# Editing a minibinder against a glutaredoxin family protein

The target was a glutaredoxin family protein from Betaproteobacteria.

Target sequence: MTLTLLTRAYCHLCEEMRDALAPIAAAHGAAVVEVDVDADAALEARWGDLVPVLLLGDPACGVEVCHYVLDRGRAEAVLRADRLAGGAEIR

Starting binder: QSRVEFFERLIEAVREGRAAEALRELAELFGEESEEARREIELMAELFERGGISEEEFKEIISRLQDYMIRSKVFSKPERRAFRRFIKALRRLQ

All structures and outcomes here came from computation, and none was measured.

## Helix 4 and positions away from the interface

The first step was D67E, in binder helix 4, where D67 only grazed target L13. In the modelled complex, the variant bound more favorably than the starting design. E67 packed against L13, and binder K59 gained packing against target H12. Glutamate's extra methylene probably supplied the reach to lay the nonpolar part of the side chain against the leucine. This variant became the parent, the design on which further edits were made.

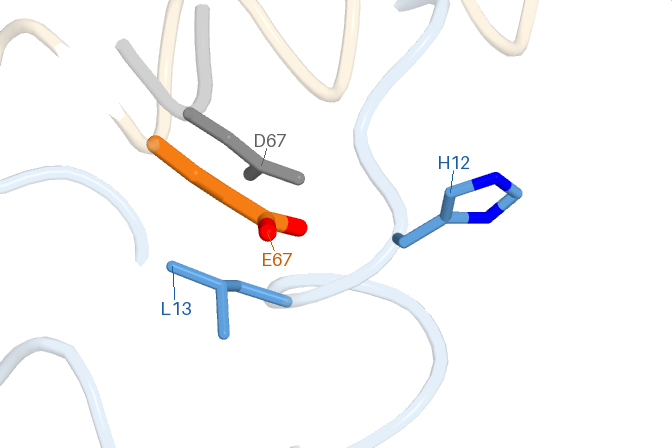
D67E beside target H12 and L13, with the old side chain in gray, the new one in orange and target residues in blue. Throughout, dashed lines are the polar contacts of just the one model drawn; only those that persist from model to model count as bonds in the text.

Next came I53A/F58R. Binder I53 sat in a loop without lasting target contact, while F58, in helix 4, lay against target Y10. Relative to the parent, predicted affinity was sharply lowered. No reliable bound arrangement emerged, and the pair was dropped. Replacing an aromatic partner of Y10 with a flexible, charged chain may have been costly, but shrinking I53 could also have disturbed the binder's own packing.

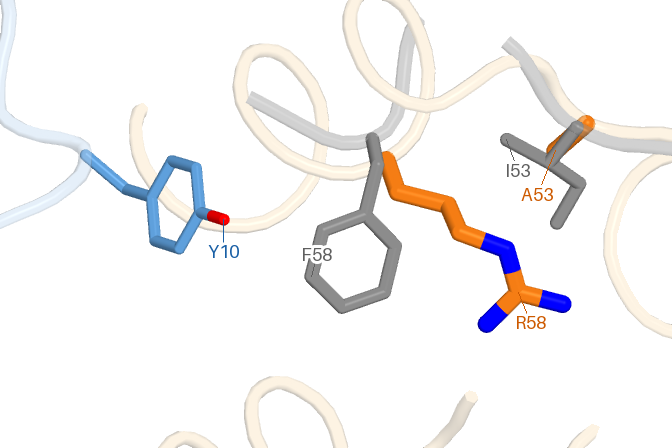
I53A/F58R overlaid on the parent's pose, with target Y10.

E12R/L29I changed binder helices 1 and 2, at positions that had no persistent contact with the target. The pair was predicted to be beneficial for binding. Neither new residue engaged the target, so the contacts did not explain the gain, and neither edit could be credited alone. Both were carried forward.

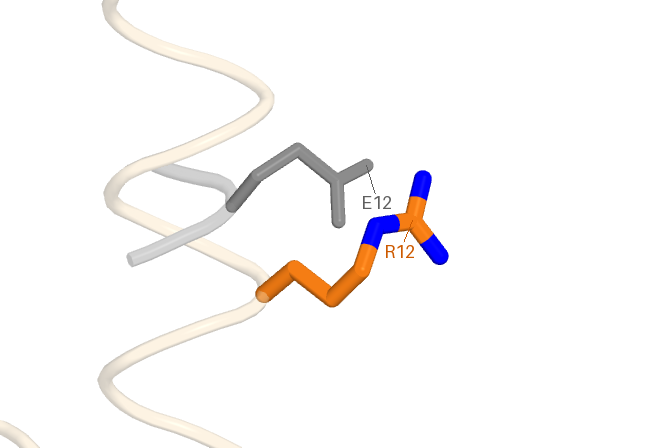
The E12R edit, with no target residue near enough to be drawn.

## Around target Y10 and the acidic patch

I62L/Q94M altered binder I62, which packed against target Y10 from helix 4, and the C-terminal Q94, which only brushed that tyrosine. With these edits introduced, binding was predicted to weaken. L62 still packed against Y10 and M94 still brushed it, while binder R84 lost its packing against target E44. Moving the side-chain branch at position 62 may have spoiled the fit to the ring, although a cost from Q94M could not be excluded. The parent was kept.

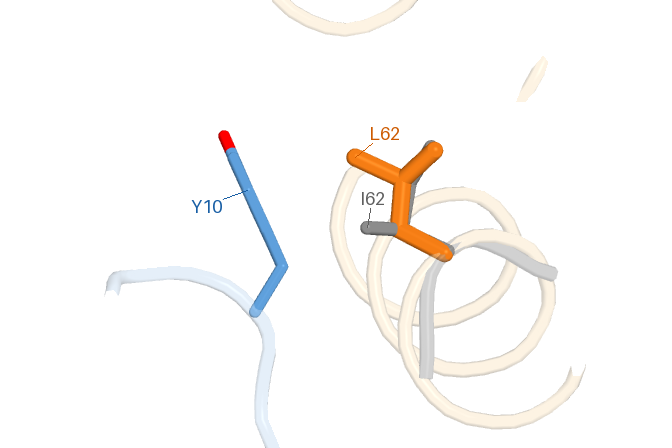
The I62L edit next to target Y10.

R84K changed a residue in binder helix 5 that formed salt bridges with target E44 and D49, packed against E44 and G48, and lay near the like-charged target R8. In terms of predicted binding, the variant was severely impaired. It could not be placed on the target with confidence and was discarded. Lysine keeps the charge, so the likely loss was arginine's longer reach and its broad guanidinium group, which can bridge neighboring carboxylates.

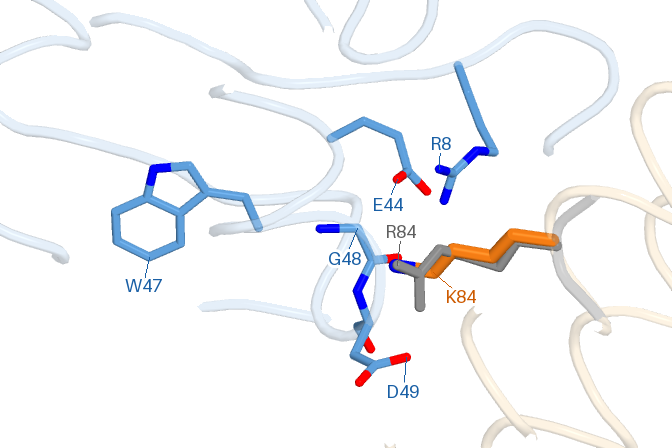
R84K superimposed on the parent's pose, with target R8, E44, W47, G48 and D49.

The following step evaluated Q66W in helix 4, where binder Q66 hydrogen-bonded to the backbone of target Y10. The result was a tighter predicted binder than the parent. W66 preserved that hydrogen bond and added packing against target R8 and C11, although binder R84 stopped packing against target E44. Tryptophan probably suited the site because it combines an NH donor with a broad ring surface. Q66W joined the parent.

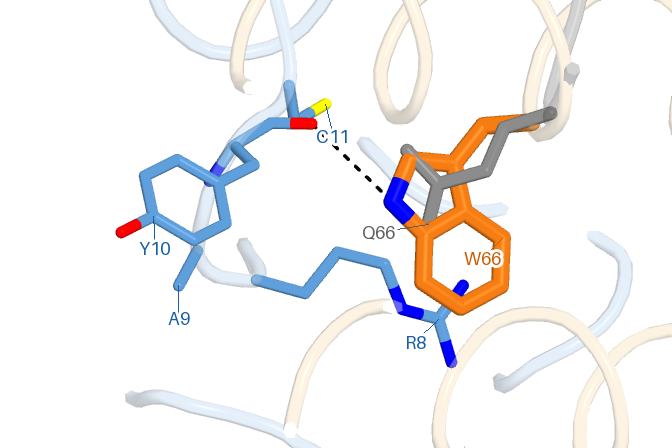
Q66W among target R8, A9, Y10 and C11.

R81K followed in helix 5. Binder R81 had formed a salt bridge with target E44 in the starting design, but in the current parent it merely skimmed target A45. In the computed complex, the variant bound about as favorably as the parent. K81 made no sustained target contact, suggesting that little depended on this arginine, unlike the one at position 84. The edit was not adopted.

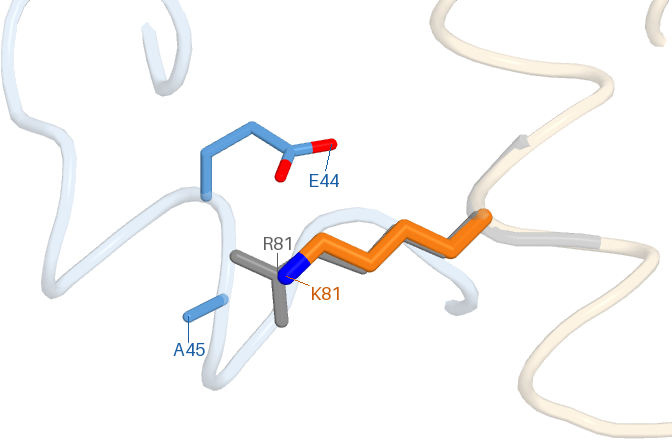
R81K near target E44 and A45.

Consider E55D, in helix 4, where binder E55 both hydrogen-bonded to target Y10 and packed against it. Computed affinity fell far below the parent's. There was no trustworthy bound structure from which to read new contacts. Aspartate carries the same charge on a shorter arm, so it may have been unable to reach the tyrosine, and it is also less favorable in a helix. E55 stayed.

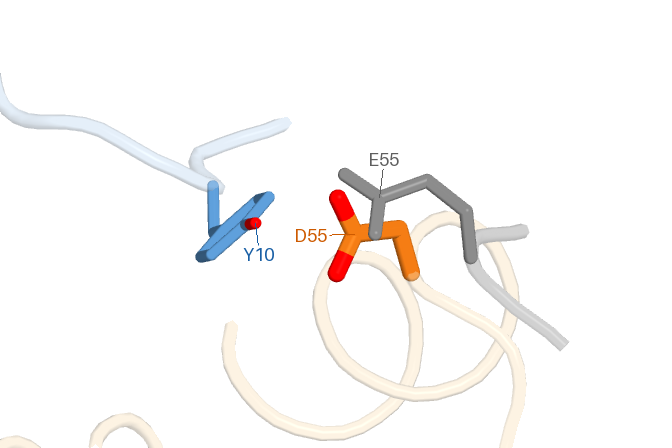
E55D laid over the parent's pose, with target Y10.

R84Q revisited the binder arginine that bridged target E44 and D49 and rested against G48. The edit was predicted to be highly detrimental to binding. The variant had no dependable placement on the target and was set aside. Glutamine can donate hydrogen bonds, but it is shorter and neutral. Together with the lysine result, this suggested that the acidic patch needed arginine's combination of charge, length and shape.

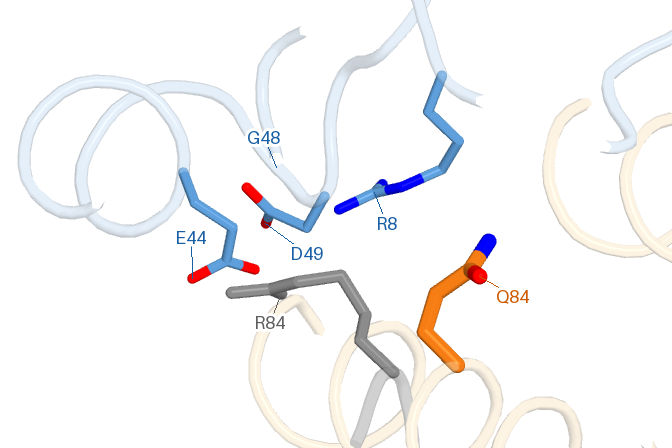
R84Q with target R8, E44, G48 and D49.

## The binder side chains surrounding target Y10

Q94E put an acid at the binder's C terminus, where Q94 made only glancing contact with target Y10. Once it was introduced, modelled binding weakened greatly. E94 gained a hydrogen bond and packing with Y10, but binder E55 no longer packed against that ring, and binder R80 lost both its salt bridge and its packing with target D49. The new contact may have come with a shift of the binder that sacrificed more useful interactions. The parent retained Q94.

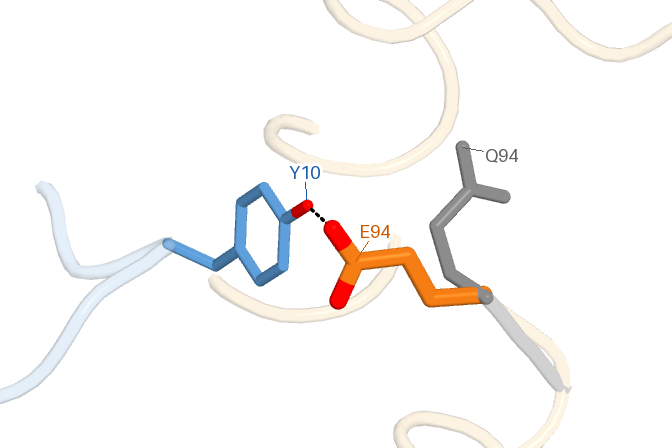
Q94E and target Y10, with the parent overlaid on the variant's pose.

E55W replaced the binder glutamate that packed against and hydrogen-bonded to target Y10. Binding-wise, the variant was predicted to be badly impaired. No convincing complex was obtained, and the edit was dropped. Although an aromatic ring can pair well with tyrosine, the indole may have been too bulky here. With aspartate also disfavored, the position seemed sensitive to side-chain size in both directions.

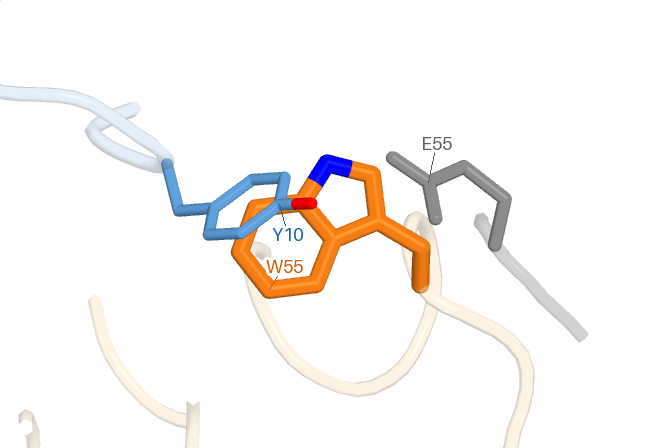
E55W placed onto the parent's pose beside target Y10.

The next edit evaluated was F58H, at the binder phenylalanine that leaned on target Y10. It gave a tighter binder than the parent in the prediction. H58 maintained the packing against Y10, while binder K88 in helix 5 gained packing against target D38 and came near the like-charged target R8. A smaller, more polar ring may have preserved the tyrosine contact while letting helix 5 settle differently. This variant became the parent.

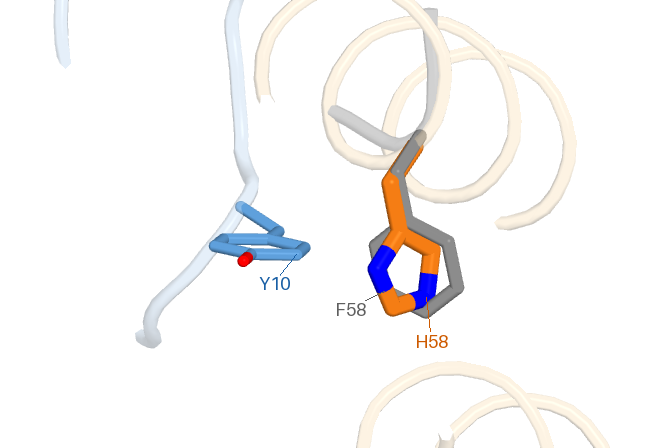
F58H alongside target Y10.

I62M then changed binder I62, another residue packed against target Y10, this time with no accompanying edit. In the modelled complex, the variant bound less favorably than the parent. M62 still lay against Y10, but binder W66 lost its packing against target C11. Isoleucine's compact, beta-branched shape probably held this region in a way that flexible methionine could not, a reading consistent with the earlier leucine variant. I62 was kept.

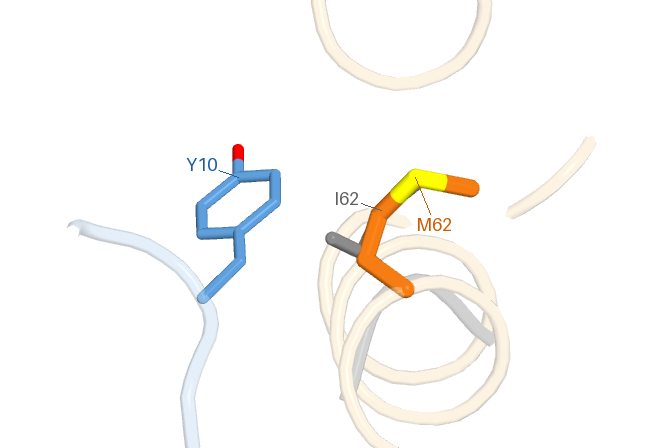
I62M shown with target Y10.

## The edges of the interface

M69G/R85E combined an edit at binder M69, which packed against target D49 from helix 4, with one at binder R85, which had no regular target contact from helix 5. Predicted affinity was neither clearly raised nor lowered. G69 gave up the packing, and E85 sat near the like-charged target E44. Both changes looked unfavorable, so the contacts did not account for the tolerance, though both positions may simply have been peripheral. Neither edit was carried forward.

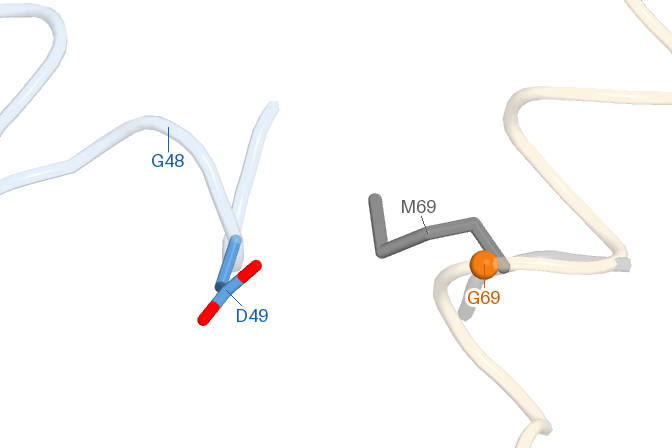
The M69G edit near target G48 and D49.

V74R fell in a binder loop, where V74 had no stable contact with the target. The edit was predicted to be roughly neutral for binding. R74 also stayed out of the interface, which probably explained the tolerance. Binder S63 gained a hydrogen bond to the backbone of target C11, but without an evident benefit, and the parent remained unchanged.

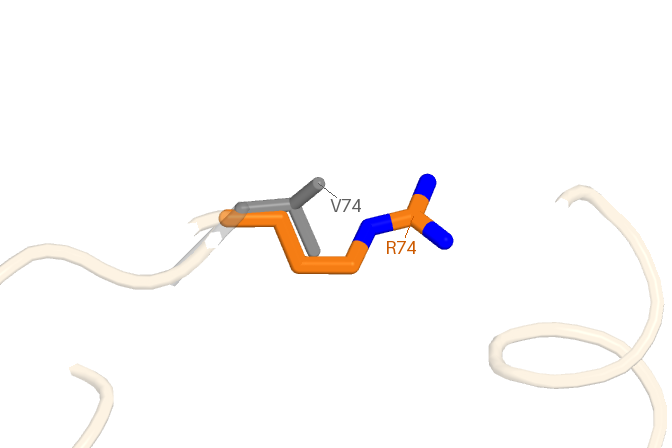
V74R, with no target residue close enough to appear.

E55H returned to binder E55, which in the parent containing H58 only lightly touched target Y10. With histidine introduced, binding was expected to stay about the same. H55 hydrogen-bonded to Y10 and packed against it. A medium-sized polar side chain may have fitted where aspartate was too short and tryptophan too large, although those edits were made with F58 still present, so the comparison was imperfect. The edit was not retained.

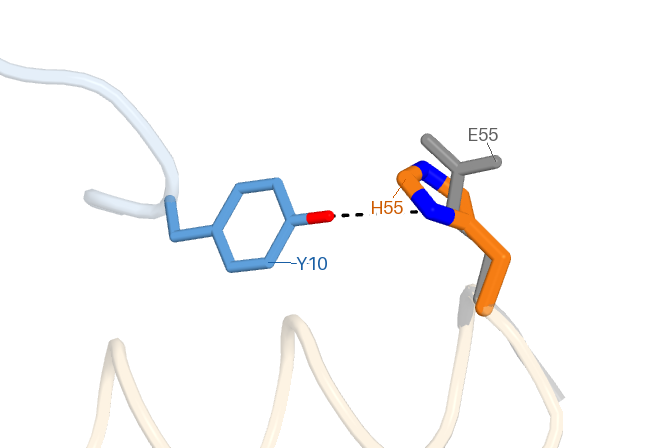
E55H next to target Y10.

## The interface as a whole

The best design overall carried E12R/L29I/F58H/Q66W/D67E. It was predicted to bind far better than the starting design, with a confidently modelled interface.

Final binder: QSRVEFFERLIRAVREGRAAEALRELAEIFGEESEEARREIELMAELFERGGISEEEHKEIISRLWEYMIRSKVFSKPERRAFRRFIKALRRLQ

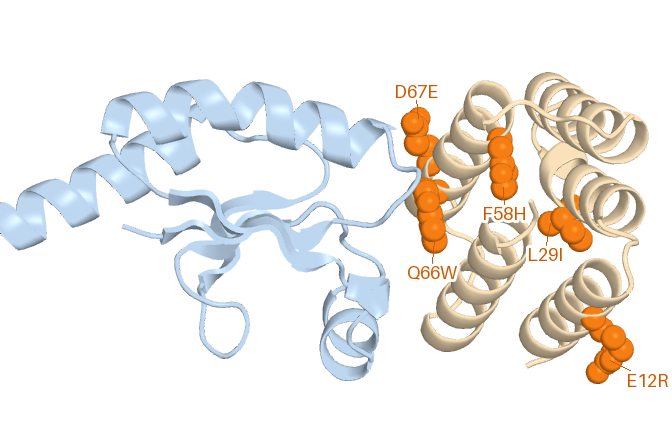
The whole final complex, with the target in pale blue, the binder in pale orange and side chains that differ from the start as orange spheres.

The predictions favored a binder whose helix 4 fitted closely around target Y10 and its neighbors. That meant a compact aromatic ring at binder position 58, isoleucine at 62, and tryptophan at 66 to bond to the Y10 backbone while covering target R8 and C11. Glutamate at 67 reached target L13, and either glutamate or histidine served at 55. Binder K59, E60 and S63 engaged target H12, and binder I70 met target Y68, though these positions were never varied.

On helix 5, the favored design presented long, positive side chains to the target's acids: binder R80 paired with target D49, R84 with E44, K88 with D38 and E44, and R91 with D38. Of these, only position 84 was edited, and neither lysine nor glutamine could stand in for its arginine.

The predictions also argued against aspartate or tryptophan at binder position 55, methionine at 62, glutamate at 94, and the pairs I53A/F58R and I62L/Q94M. Overall, they favored added packing around target Y10 as long as the salt bridges to the acidic patch were largely preserved.